The starting design is a nanobody set against a copper-binding protein from Pseudomonas aeruginosa.

Target: MKTRYLYATLLLALTFGAQAETMPGMAMEDMQTQQAAATATAEGTVKAIAPDRASITVAHGAVPTLRWPPMTMRFKITPEQSHGLTVGDRVTFDFRVDAGAASIVAIRRQ

Starting nanobody: QVQLVESGGGLVQAGGSLRLSCVVSGSFSLILTIGWYRQAPGKQRELVAAIILDSNINYVDSVKGRFTISKDNAKKTVYLQMNSLKPEDTADYFCNLVTLSGRISDVWGQGTQVTVSS

A model of the two together, with the target as the first chain:
Amino acid sequence: MKTRYLYATLLLALTFGAQAETMPGMAMEDMQTQQAAATATAEGTVKAIAPDRASITVAHGAVPTLRWPPMTMRFKITPEQSHGLTVGDRVTFDFRVDAGAASIVAIRRQ
Amino acid sequence: QVQLVESGGGLVQAGGSLRLSCVVSGSFSLILTIGWYRQAPGKQRELVAAIILDSNINYVDSVKGRFTISKDNAKKTVYLQMNSLKPEDTADYFCNLVTLSGRISDVWGQGTQVTVSS
């Protein structure tokens, strides 16, 4: 990938080894892939919180914009966002879907 | 352009089994959901089974334990194994692919008829 070398050259000529290969390598531009993400809103009940608080499992209602039925699903979350959440909480949340993953953008207790 | 072609439908007696196949062809970006819907005469199309974000599997309650969705990425094929079929499973079965490329969009196959006789 030529773009990776341009970044490495800008940093220092001594380090060519900067090589974020995200990929199956089908797309040439990782920045464009980030623009392809979709956001949606859901509400539901927290069913589990991972021990490291980096993911939560939510039984949520339908998400018509993604054609999703009511279901229970895991979402990535940051420790800061998960602070104060407990299993059984009713929540409303915005999330983003990209690269096969769903991540919390904003979450609040009802 | 993406196309979906279903096969494997037919007439089967109650208690029998069928396996539906959906072959995906063409080019696409990010897949959000791939799965099966069904529509009985005079009824709304309903979700039967889906693979969401390549890992989360969802079934409608009436088919849990009887139907299994799976995929073979090398063959670009999604399957619906239908066991213990009941007359109320009679419907047109449609494969559906939901993709993201700046916008959410979906593609439907033409369907395959499943008829379960009592």

Numbering runs sequentially along each chain, without an antibody scheme. Every pose and outcome here comes from structure prediction; none has been measured.

The nanobody sits around a target loop running from R67 to P70. In CDR1, L30 lies against target D98 and A99, L32 meets V97, and T33 hydrogen bonds to W68. In CDR2, I52, L53, N56 and N58 cover a hydrophobic patch that includes target W68, M71 and M73, while framework L47 rests on P69. From CDR3, L100 reaches target A36 through A38, I104 touches L66, and D106 forms a salt bridge with R67. Each variant is built on the best design so far, the baseline, and compared with it.

## I52->M/D106->Y

Changing CDR2 and CDR3 together, I52->M/D106->Y probably makes a much worse binder. In the baseline, I52 packs against target W68 and M71, and D106 pairs with R67. The variant has no reliable pose, so its contacts cannot be read. Tyrosine gives up the charge needed for the salt bridge, and methionine is longer and more flexible than isoleucine, but either could be responsible. Neither is kept.

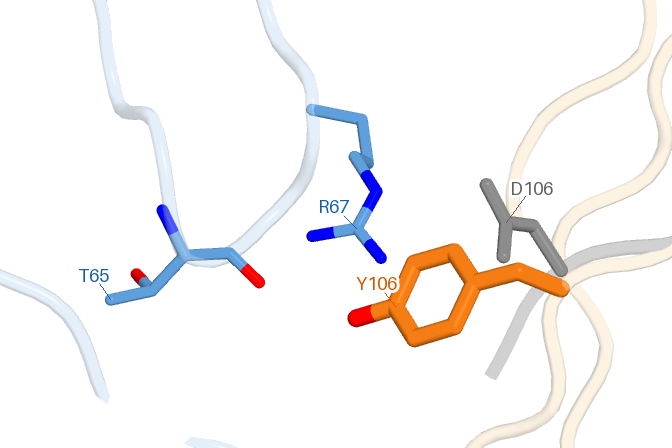
D106->Y overlaid on the earlier pose near target T65 and R67, with the old side chain gray, the new one orange and the target's residues blue. In every panel, a dashed line is a polar contact in that particular model; the discussion ignores those that don't recur across predictions.

## V98->P

Introduced into the baseline, V98->P produces a predicted loss in binding. This CDR3 valine only grazes target L66 and R67, yet with proline the complex cannot be placed with confidence. Proline removes a backbone NH and restricts the chain, so the cost may lie in the shape of CDR3. Valine stays.

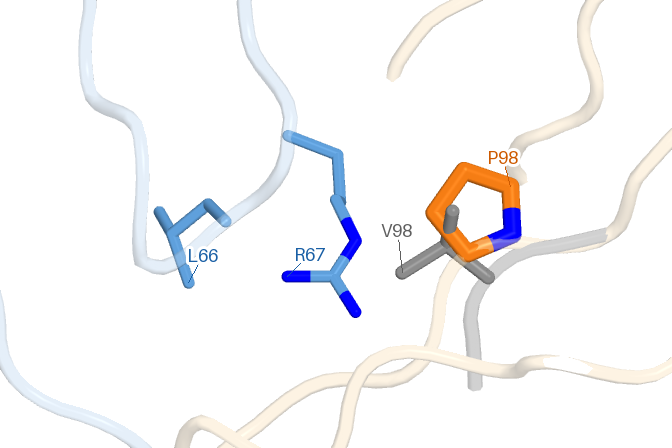
V98->P overlaid on the earlier pose, beside target L66 and R67.

## L30->F/N58->H

Predicted affinity for the L30->F/N58->H variant goes up sharply. F30 covers the same target residues as leucine, D98 and A99, while position 58 trades M71 for P69, where a histidine ring can lie against the proline. The pose adjusts: binder T33 gains a hydrogen bond to the backbone of target L66, N56 picks up M71, and V98 settles onto L66, although L53 leaves A101. A closer fit around the target loop may explain the gain, which cannot be assigned to either substitution alone. The pair becomes the baseline.

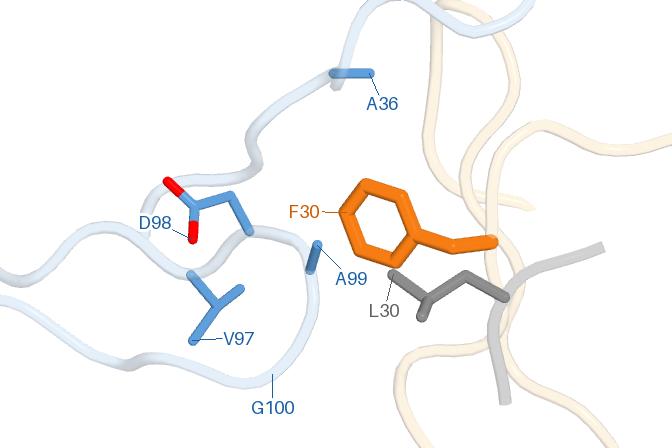
L30->F with target A36 and V97 through G100.

## I52->V

One carbon shorter in CDR2, I52->V is probably a better binder. Isoleucine now touches target W68, P69 and M71; valine keeps W68 and M71 and exchanges P69 for M73, which neighboring L53 also contacts. The smaller branched side chain presumably lets CDR2 settle more comfortably on the tryptophan and both methionines. V52 is carried forward.

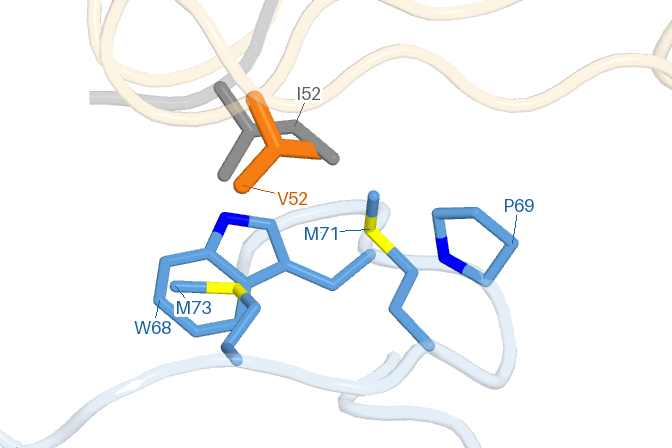
I52->V among target W68, P69, M71 and M73.

## V52->L/N96->K

Adding V52->L/N96->K to the baseline brings a large predicted loss in binding. V52 fits against target W68, M71 and M73, and N96 in CDR3 just brushes R67; the variant yields no dependable pose. Leucine may crowd the patch, and lysine would put a positive charge near the arginine. The two effects cannot be separated, and both substitutions are dropped.

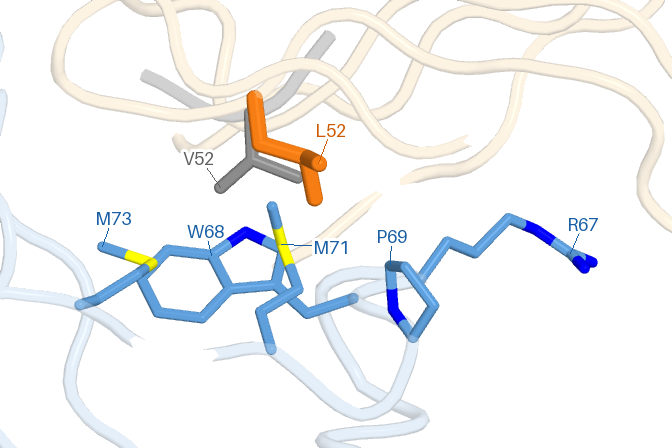
V52->L overlaid on the earlier pose, with target R67, W68, P69, M71 and M73.

## L32->F

With L32->F, predicted affinity rises. Leucine at this CDR1 position reaches only target V97, whereas phenylalanine spans A38, L66 and V97. The pose shifts, moving binder F30 from A99 to G100 and taking L100 off A37. The ring appears to fill a nonpolar space that leucine leaves partly empty, linking three residues far apart in the target's sequence. F32 joins the baseline.

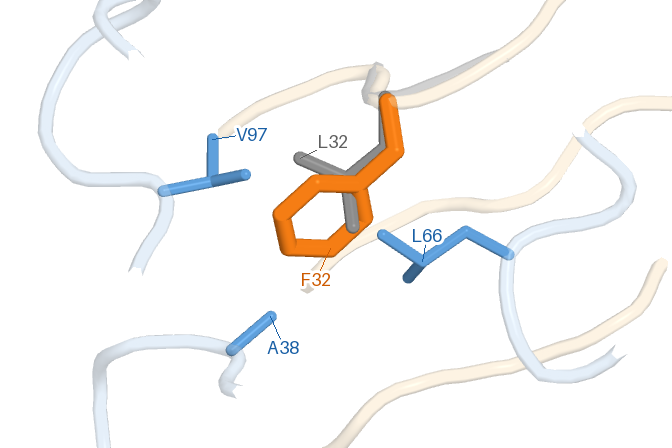
L32->F with target A38, L66 and V97, the old binder overlaid on the new pose.

## S29->R

At the edge of CDR1, S29->R is probably a neutral change. Neither serine nor arginine makes a lasting contact with the target, although the pose moves. The added charge seems to find no partner, and the baseline keeps serine.

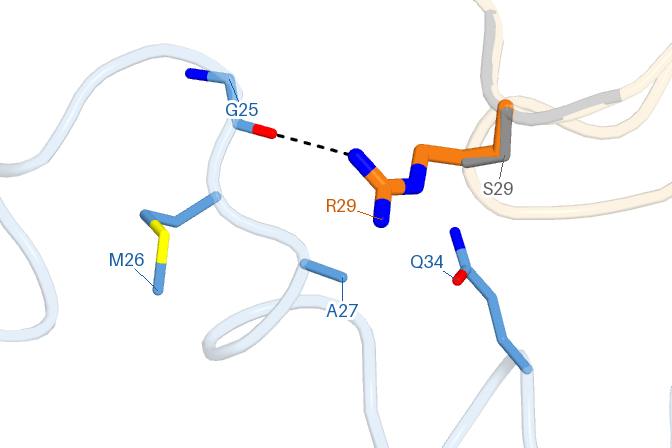
S29->R with target G25, M26, A27 and Q34, the old binder overlaid on the new pose.

## T33->E/I57->V

In the baseline, T33->E/I57->V causes a steep loss in predicted binding. Binder T33 hydrogen bonds to target W68 and the L66 backbone while packing against R67 and W68; I57 in CDR2 only skims M71. No convincing pose emerges for the variant. Glutamate is longer, charged and lacks threonine's hydroxyl donor, making it the likelier cause, though this pair alone cannot establish that. Both are set aside.

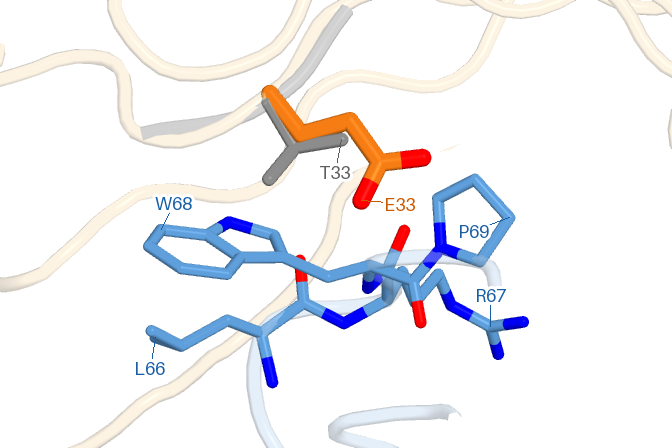
T33->E overlaid on the earlier pose, against target L66 through P69.

## L53->F

Predicted affinity for the L53->F variant falls a long way. Leucine in CDR2 packs against target W68, M73 and V97. Phenylalanine keeps these and adds G100, A101 and A102, while the pose shifts and binder F30 regains A99. The contacts do not explain the loss. Possibly the ring fits only by pushing the rest of the interface into a less favorable arrangement. Leucine is retained.

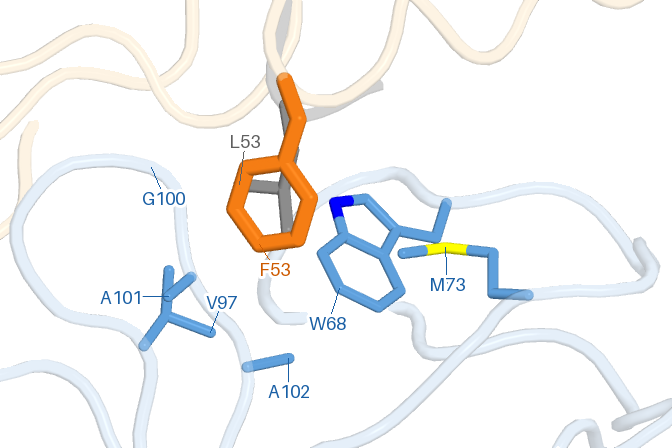
L53->F with target W68, M73, V97 and G100 through A102.

## F30->H/F32->M

Replacing both CDR1 phenylalanines, F30->H/F32->M probably gives a far weaker binder. H30 loses the contact with target G100 and finds no stable replacement. M32 keeps L66 and touches W68, but lets go of A38 and V97. In the altered pose, binder T33 loses both hydrogen bonds and its packing on W68, while L53 gains G100 and A101 and I104 gains L66. The phenylalanines may help hold T33 in place, though their separate shares are unclear. Both remain in the baseline.

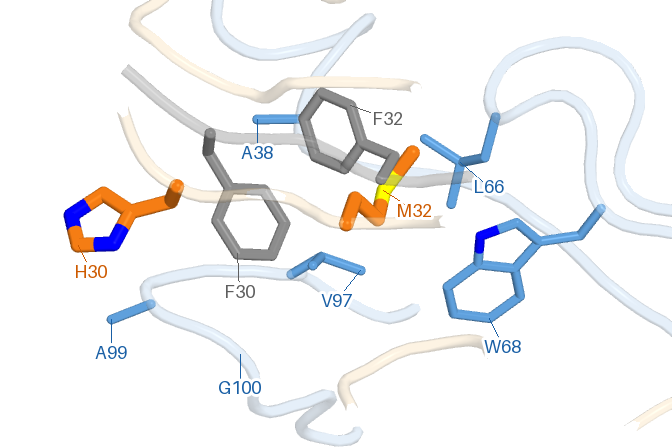
F30->H/F32->M with target A38, L66, W68, V97, A99 and G100.

## L53->T

Placed in the baseline, L53->T is expected to weaken binding. Threonine gives up target W68, M73 and V97 and touches only A101. As the pose shifts, binder T33 loses its bond to the L66 backbone, V52 leaves M71, and F30 moves from G100 to D98. L47 picks up M71, and N56 hydrogen bonds to the backbone of target R74, apparently without compensating. With phenylalanine also disfavored, this position seems to need a hydrophobic side chain of about leucine's size, and L53 stays.

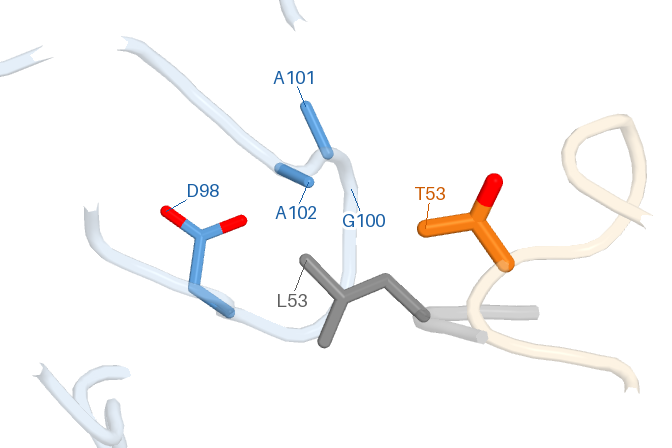
L53->T with target D98 and G100 through A102, the old binder overlaid on the new pose.

## F32->Y/I104->M

Predicted affinity for F32->Y/I104->M stays about the same. Y32 covers target A38, L66 and V97 just as phenylalanine does, while position 104 in CDR3 moves from A38 to L66 in a shifted pose. The preserved ring contacts suggest that the hydroxyl is tolerated, although the two substitutions could offset each other. The baseline is unchanged.

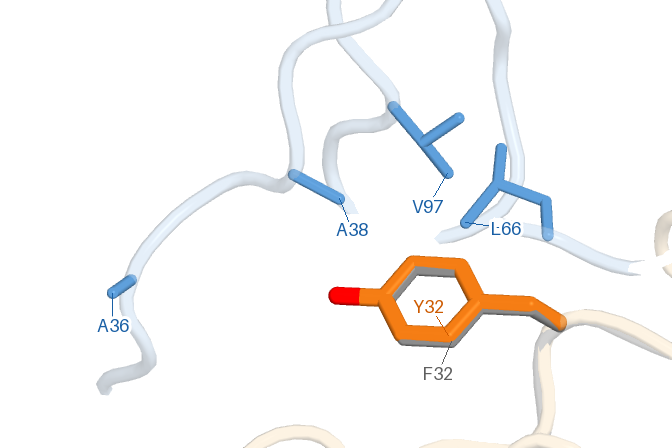
F32->Y with target A36, A38, L66 and V97, the old binder overlaid on the new pose.

## V52->Y/H58->V

A double substitution in CDR2, V52->Y/H58->V is likely a much poorer binder. Y52 keeps target W68 and M71 but exchanges M73 for P69, and V58 loses histidine's hold on P69. The pose moves, with binder L47 leaving P69, N56 leaving M73, and T33 no longer packing against W68. Tyrosine may wedge the surfaces apart, while valine may be too short to reach the proline. Neither is carried forward.

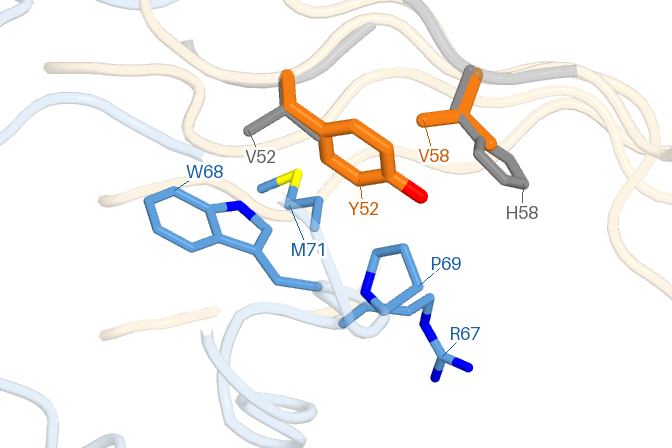
V52->Y/H58->V with target R67, W68, P69 and M71, the old binder overlaid on the new pose.

## V52->F

On its own, V52->F produces a large drop in predicted binding. Where valine nestles against target W68, M71 and M73, phenylalanine leaves the complex without a trustworthy pose. This single substitution supports a size limit at position 52, consistent with valine's advantage over isoleucine and with the paired variants carrying methionine, leucine or tyrosine. Valine remains.

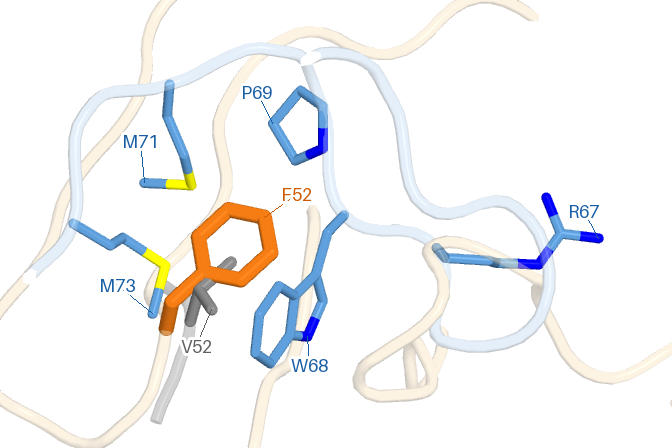
V52->F overlaid on the earlier pose, with target R67, W68, P69, M71 and M73.

## I57->V

Predicted affinity for I57->V alone is essentially unchanged. The pose shifts, but both side chains make only glancing contact with target M71. That points to T33->E as the main source of the loss when the two were combined. The baseline keeps isoleucine.

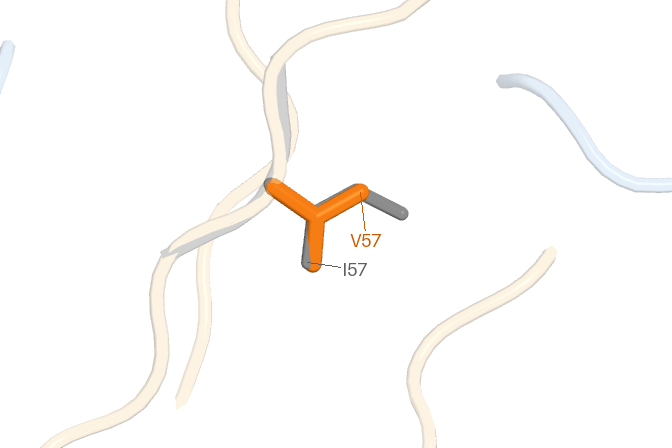
I57->V, with the old binder overlaid on the new pose and no target residue close enough to draw.

## S29->Y

Back in CDR1, S29->Y probably makes no real difference to binding. The pose moves, but tyrosine, like serine and arginine, forms no persistent contact with the target. Position 29 appears to lie outside the working interface, and serine stays.

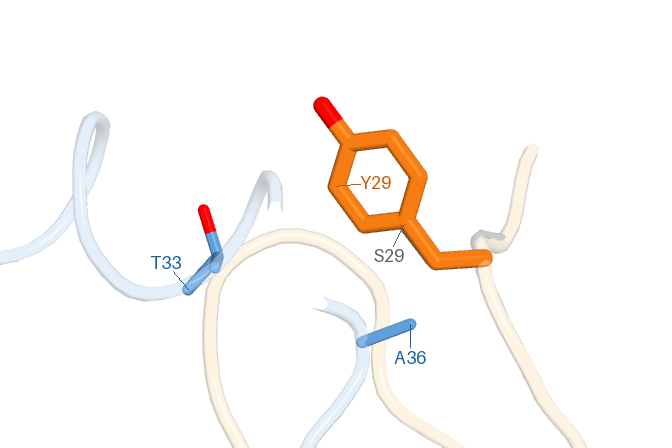
S29->Y with target T33 and A36, the old binder overlaid on the new pose.

## What the predictions favor

The best design carries L30->F/L32->F/I52->V/N58->H. Its interface is modelled with confidence, and it is predicted to bind far better than the starting nanobody.

Final nanobody: QVQLVESGGGLVQAGGSLRLSCVVSGSFSFIFTIGWYRQAPGKQRELVAAIVLDSNIHYVDSVKGRFTISKDNAKKTVYLQMNSLKPEDTADYFCNLVTLSGRISDVWGQGTQVTVSS

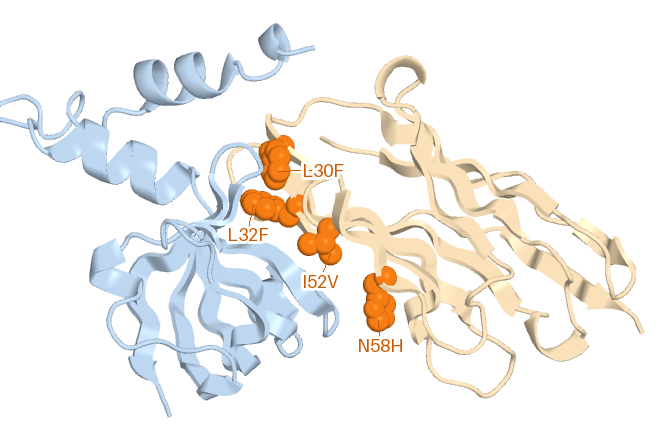
The final complex, with the target pale blue, the binder pale orange and side chains that differ from the start as orange spheres.

The predictions favor a closely fitted, mostly hydrophobic surface around target L66 through M73. Binder position 32 suits an aromatic ring spanning target A38, L66 and V97. Position 52 needs a small branched side chain against W68, M71 and M73, and position 53 does best with leucine against W68, M73 and V97. F30 on target G100 and H58 on P69 are favored as a pair, with binder L47 and A50 also covering that proline.

The polar contacts worth preserving are the hydrogen bonds from binder T33 to target W68 and the L66 backbone, and the salt bridge from D106 to R67, although D106 is never varied alone. Binder V98 and W108 also pack against that arginine. Positions 29 and 57 tolerate the substitutions tried, without predicted benefit. The changes to avoid are extra bulk at 52, an aromatic ring or a small polar residue at 53, proline at 98, and probably glutamate at 33.